Scientist: The target is a GNAT family N-acetyltransferase from Pseudomonadota: MVELEPGQLLVACAAGEVVGFVTFGASRDEEAPIDRAEIFAIYVNVACWSMGAGRLLWQQARQRIMAEGYKSVSLWVLADNEKALRFYEHAGFAVDPQSRKTFELGGAIVEELRYVRRVG

The starting minibinder is: GKEFEIILYTRDEFFEVFEELYEMILRDYERMLERYAKRGKEIDPEEIRYYERILRELQGFLKSLRRTRNPEDHEEYLDRVLRRFRRRRR

Predicted starting complex, target first:
Amino acid sequence: MVELEPGQLLVACAAGEVVGFVTFGASRDEEAPIDRAEIFAIYVNVACWSMGAGRLLWQQARQRIMAEGYKSVSLWVLADNEKALRFYEHAGFAVDPQSRKTFELGGAIVEELRYVRRVG
Amino acid sequence: GKEFEIILYTRDEFFEVFEELYEMILRDYERMLERYAKRGKEIDPEEIRYYERILRELQGFLKSLRRTRNPEDHEEYLDRVLRRFRRRRR
Repeated sequence: MVELEPGQLLVACAAGEVVGFVTFGASRDEEAPIDRAEIFAIYVNVACWSMGAGRLLWQQARQRIMAEGYKSVSLWVLADNEKALRFYEHAGFAVDPQSRKTFELGGAIVEELRYVRRVG
Repeated sequence: GKEFEIILYTRDEFFEVFEELYEMILRDYERMLERYAKRGKEIDPEEIRYYERILRELQGFLKSLRRTRNPEDHEEYLDRVLRRFRRRRR
């Protein structure tokens, strides 16, 4: 296995305190176009929900993804996480309808869906 | 109004912030546990899976940093943080 380059980390702070982050980099999906990036995770602490930190993290990640020459970005989201699905849909992502994958997480079998967006 | 500052962490700085990231997630997880305990309700498995998914990605990111940095500086620290989180999961 060829070593993968590390992704990037952006951190959101309020009054000097960490309140969220996003990690992203080149897509890890085997079939991905060479110019596809991937959001690995976006997290905002609960106290800062609906205050725009998640949107700002996504916007800043998108700007860096575009600057690196990527043309699209994808992410994998738990199929039962309705709040995350709505967030990404409002951000312009669309589901890849044949993308379902399953894996073990915390002793349970879970399902993820891939969502994809152009970045330009 | 509340404003957010976005900080890019370089490869050399990544390890310095991960404890803060884990502590933020742990605080939210503990508050979730407290809310369910106060209501006398079982925890929604979706909420547990959400935190586990975030931690899996953060752990994967930490592992990629070890591949690109001298790992002895970070290995004991990583072990300590992960052990604390796994204890609190129970």

All structures and binding effects here are computed, not measured.

Suppose the first step introduces F4L and R53K into the binder. What happens to binding?

Colleague: Predicted binding stays put. In a binder loop, F4 touches the target's A14, V19, C48, M51 and A53, while the smaller leucine keeps only the last two and adds L56. In binder helix 2, lysine preserves the salt bridge to target E112 and the hydrogen bond to the W76 backbone, but loses the one to F40. Neither substitution enters the parent sequence, the best design so far.

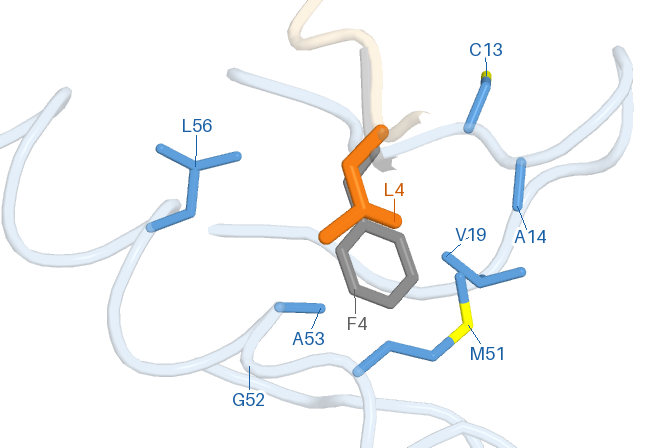
Binder F4L near target M51, A53 and L56, with the old side chain gray, the new one orange and target residues blue. Dashes in these pictures mark polar contacts in a single prediction; the text counts only contacts that most of the models share.

Scientist: What is the expected affinity change for the L8D variant?

Colleague: None to speak of, so L8 stays. On the binder's strand, leucine rests against target L10 and R64. Aspartate still touches L10 and forms a salt bridge with R64, perhaps trading nonpolar contact for a charge pair of similar value.

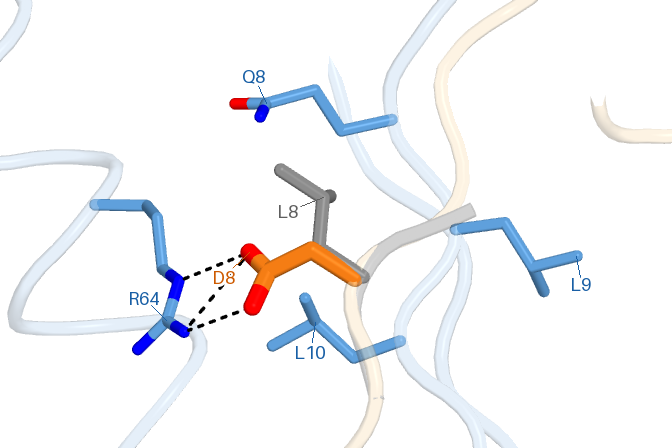
Binder L8D beside target L10 and R64.

Scientist: In which direction does F14L shift affinity?

Colleague: Neither; affinity is predicted to hold, and the parent sequence stands. Both side chains reach target L9 from binder helix 1, so the ring seems dispensable. Elsewhere, binder I7 gains contact with target C13, while binder Y9 loses its packing and backbone hydrogen bond with L9.

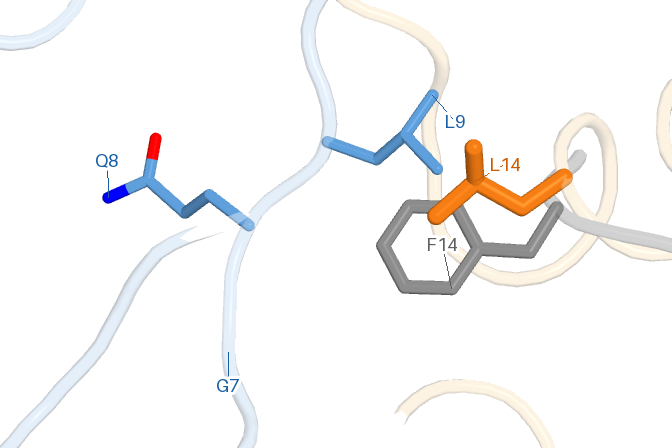
Binder F14L beside target G7, Q8 and L9.

Scientist: What happens to binding with L58Y?

Colleague: Predicted binding decreases, so L58 stays. Either residue meets target F21 from helix 2, but with tyrosine, binder I54 loses F21 and binder E57 loses target A41. The larger, hydroxyl-bearing ring may disturb its neighbors' fit.

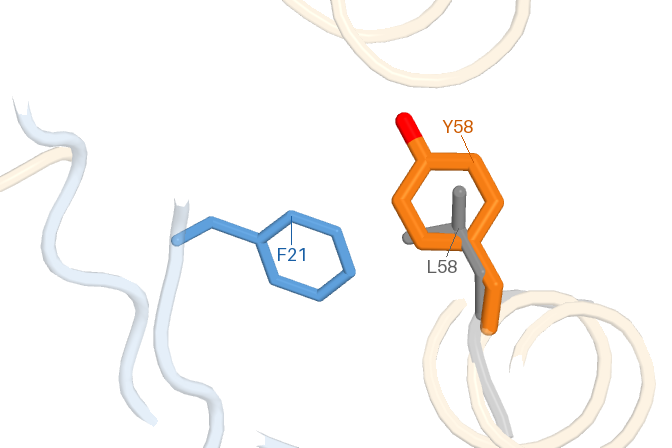
Binder L58Y beside target F21.

Scientist: What affinity change is expected for Y50F?

Colleague: Essentially none is predicted, and Y50 remains. Both rings lie against target Y43 from helix 2, suggesting that the binder's hydroxyl adds little.

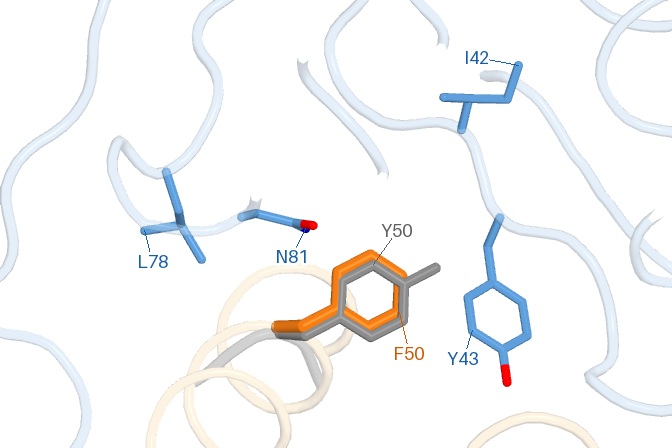
Binder Y50F near target Y43, L78 and N81.

Scientist: Predict which way R56D moves affinity.

Colleague: Downward; modelled affinity drops, so R56 stays. This helix 2 arginine leans on target F103, whereas aspartate finds no lasting contact. It is probably too short and polar for that nonpolar surface.

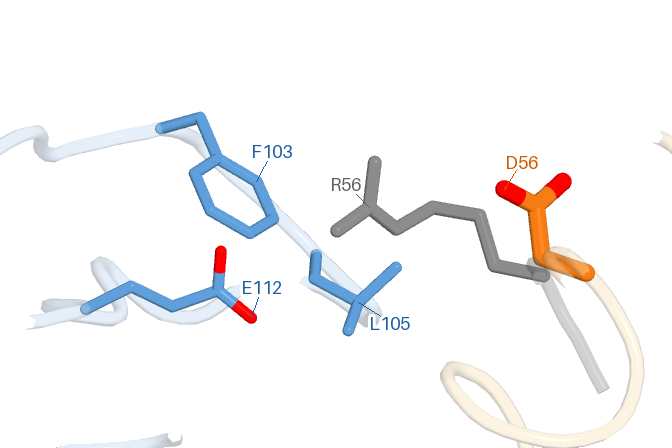
Binder R56D near target F103, L105 and E112.

Scientist: What if F14M and I54V go in together?

Colleague: Computed binding holds level, and neither is kept. Methionine retains target L9 and also reaches P6 and Q8. In helix 2, valine touches target F21 and Y43 as isoleucine did. Contacts elsewhere come and go, with no evident net benefit.

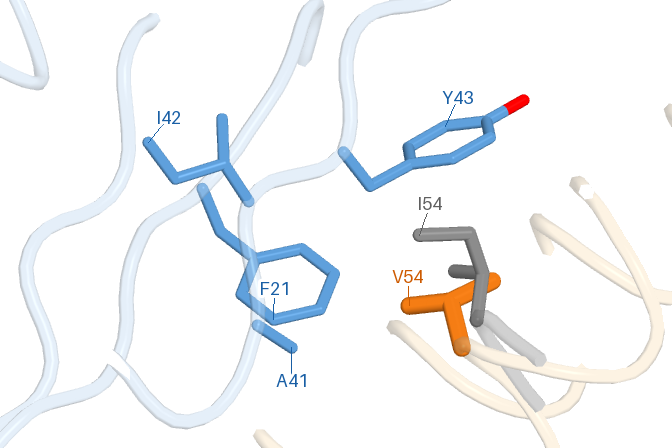
Binder I54V beside target F21 and Y43.

Scientist: What is the expected affinity change for F14Q?

Colleague: A predicted increase, and F14Q joins the parent sequence. Phenylalanine's packing against target L9 gives way to a hydrogen bond from glutamine to the target's G7 backbone. Binder V17 now touches L9, and binder R11 gains a salt bridge with target E5. Since the leucine and methionine variants brought no gain, the amide's ability to bond with that loop may be the difference.

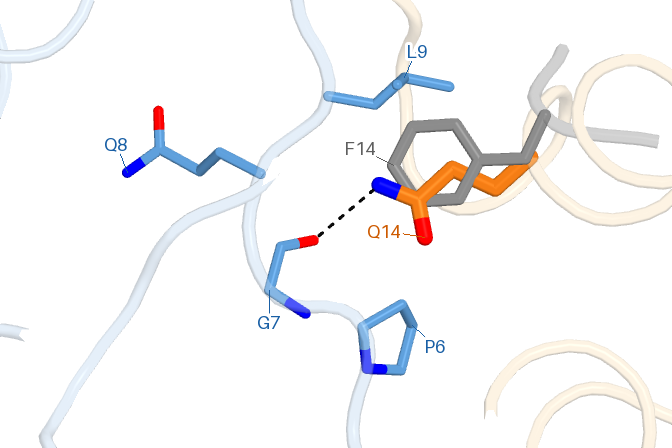
Binder F14Q near target P6, G7 and L9.

Scientist: Which way does R56M shift affinity from there?

Colleague: Neither way in the prediction, so arginine remains. In this parent sequence it touches target F103 and L105, and methionine keeps L105. Set beside the aspartate result, this suggests that a long side chain reaching the patch matters more than positive charge.

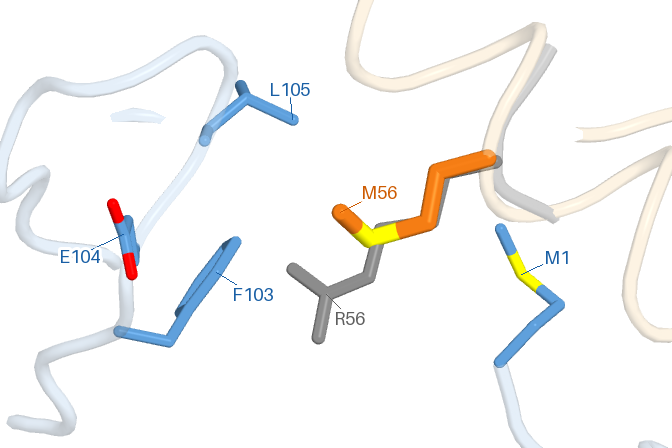
Binder R56M beside target F103 and L105.

Scientist: Suppose the next step brings Y9I and I25V. How does binding respond?

Colleague: Predicted binding increases, and both are carried forward. Just past the binder's strand, isoleucine keeps tyrosine's backbone hydrogen bond to target L9 and its packing with L9 and V11. In helix 1, valine keeps target Y43. Among other shifts, binder I6 gains target L57 and binder L21 gains V11. Smaller side chains may let the surfaces settle together, but neither substitution can be credited alone.

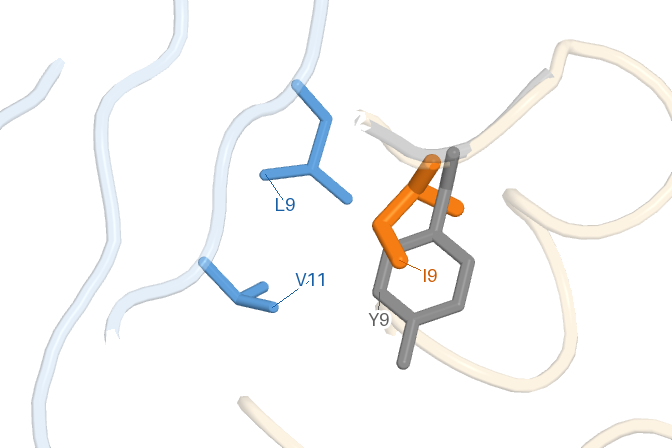
Binder Y9I beside target L9 and V11.

Scientist: What change is expected from I6V with V17A?

Colleague: No appreciable change in computed affinity, so neither is adopted. On the strand, valine loses target A12 but holds L10, L56, L57 and Q60. In helix 1, alanine only grazes target L9, where valine sat against it. Both sites seem to tolerate trimming.

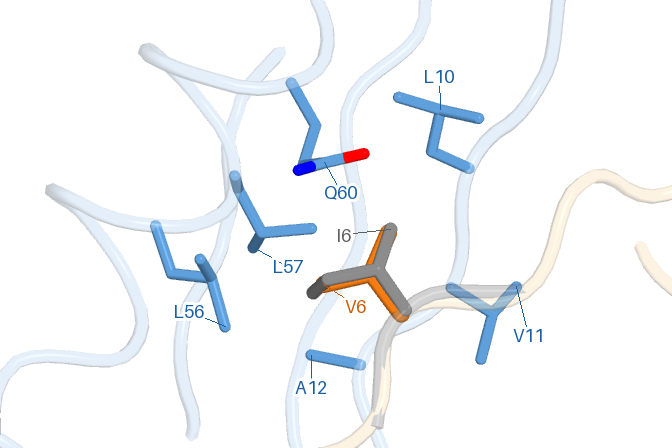
Binder I6V near target L10, A12, L56 and L57.

Scientist: Predict the direction for I9F plus D28H.

Colleague: Neither; expected affinity is unchanged, as is the parent sequence. Phenylalanine makes the same target contacts as isoleucine. In helix 1, aspartate hydrogen-bonds to target Y43 and N45, while histidine bonds only to Y43 but lies against both. Opposing effects could be hidden in this pair.

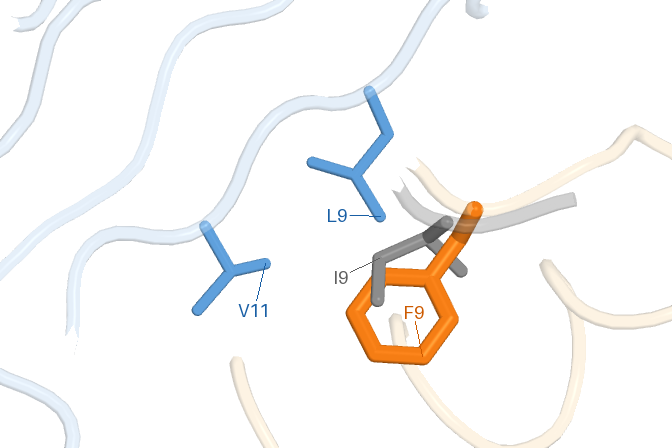
Binder I9F beside target L9 and V11.

Scientist: What happens to binding with L21I and I54N?

Colleague: It is predicted to stay put, and neither is kept. In helix 1, isoleucine retains target L9 and F21 but loses V11. The polar asparagine retains target Y43 but loses F21. The contacts don't explain why these losses cost so little.

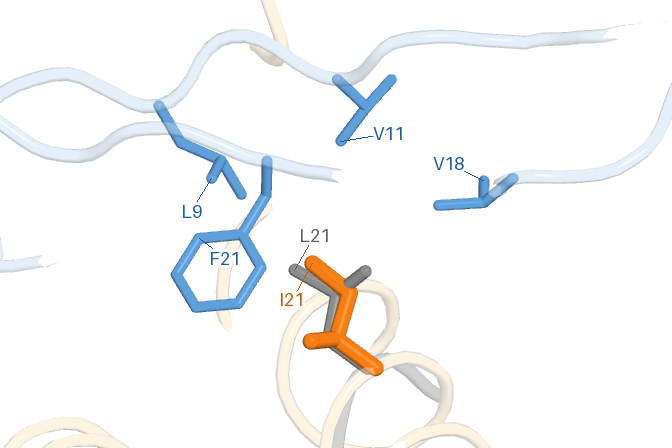
Binder L21I near target L9, V11 and F21.

Scientist: And the expected affinity change for R89Y?

Colleague: None of note is predicted, so R89 stays. Neither side chain at this helix 3 position makes lasting contact with the target.

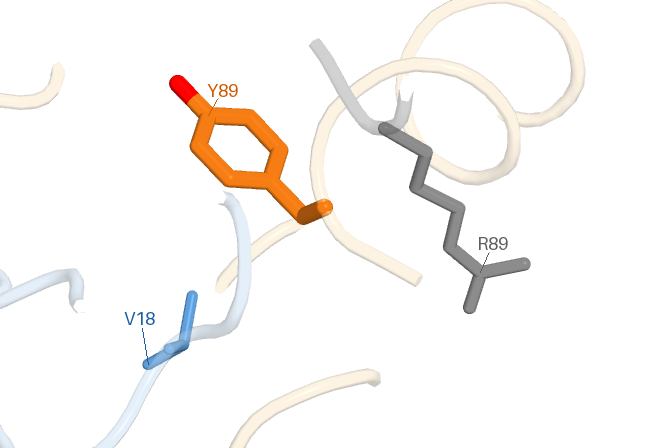
Binder R89Y with target V18, the old binder overlaid on the new pose.

Scientist: Which way does Q59A move affinity?

Colleague: Modelled affinity stays level, and Q59 remains. This helix 2 glutamine merely brushes target M1, so little seems lost when alanine drops that contact.

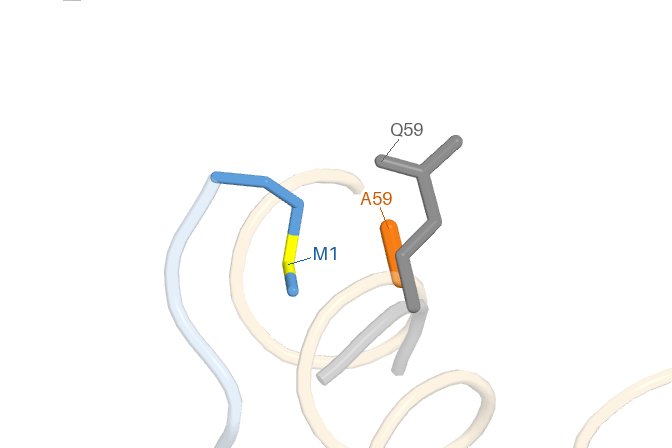
Binder Q59A near target M1.

Scientist: Suppose we introduce L8F and Q59E. What happens?

Colleague: Predicted binding holds steady, and neither is adopted. Phenylalanine keeps target L10 and R64 and adds Q8, while glutamate loses the faint touch on M1. With aspartate also tolerated, binder position 8 looks permissive.

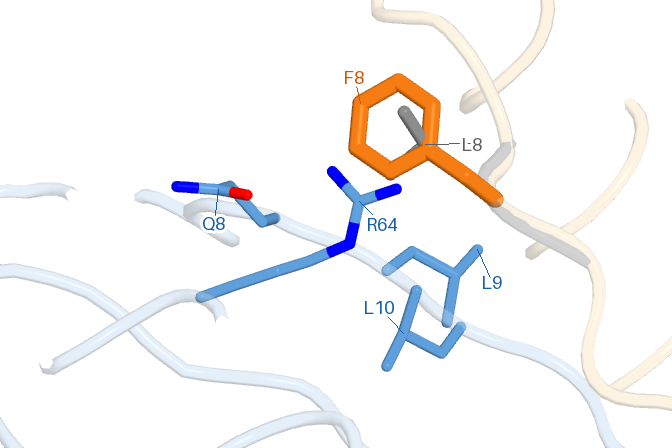
Binder L8F near target Q8, L10 and R64.

Scientist: What affinity change is expected for K63T?

Colleague: Practically none is computed, so K63 stays. This helix 2 lysine hydrogen-bonds to the target's M1 backbone and touches M1 and E3, all of which threonine loses. A new hydrogen bond from binder R56 to the target's E104 backbone may compensate, or contacts at the target's terminus may be worth little.

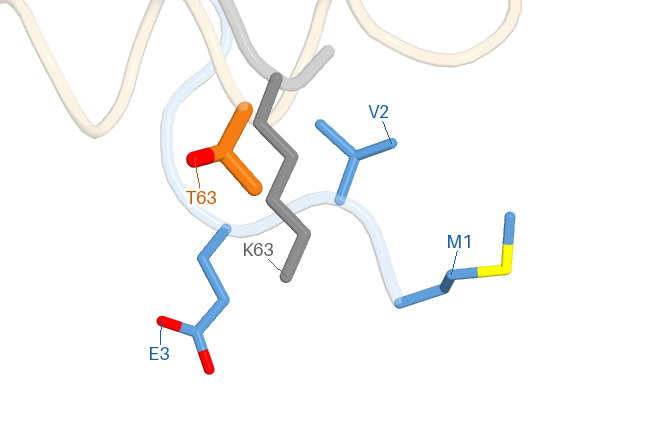
Binder K63T near target M1, V2 and E3.

Scientist: Which design comes out best overall?

Colleague: The one carrying Y9I, F14Q and I25V, which is predicted to be far better than the start and has a confidently modelled interface: GKEFEIILITRDEQFEVFEELYEMVLRDYERMLERYAKRGKEIDPEEIRYYERILRELQGFLKSLRRTRNPEDHEEYLDRVLRRFRRRRR

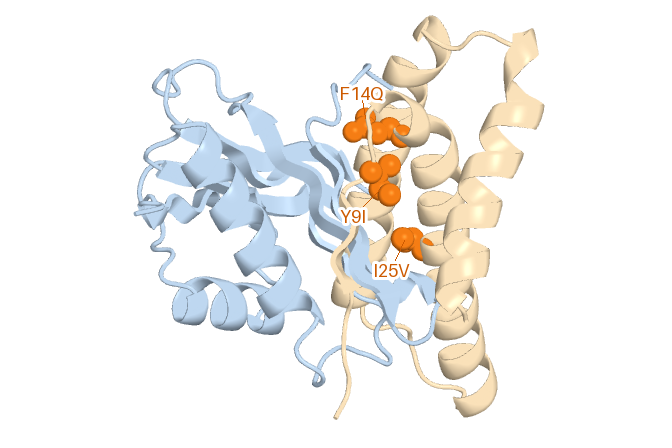
The final complex, with the target pale blue, the binder pale orange and the Y9I, F14Q and I25V side chains as orange spheres.

Scientist: So what does this target want from a binder?

Colleague: The predictions favor backbone pairing from binder positions 5, 7 and 9 to target C13, V11 and L9, with nonpolar side chains at 4, 6 and 9. They favor glutamine at binder position 14, bonding to the target's G7 backbone, and isoleucine at 9 together with valine at 25.

In the models, nonpolar and aromatic binder residues at 21, 24, 25, 50, 51, 54 and 58 cover target F21 and Y43, with a hydrogen-bonding residue at 28 alongside. Binder R49, R53 and E57 pair with target D80, E112 and R28, though no step tests removing those charges. Binder position 56 appears to need a long side chain that reaches target F103 or L105.

The predictions argue against aspartate at 56 and against tyrosine in place of leucine at 58, and they show no gain from the substitutions tried at binder positions 8, 59, 63 and 89.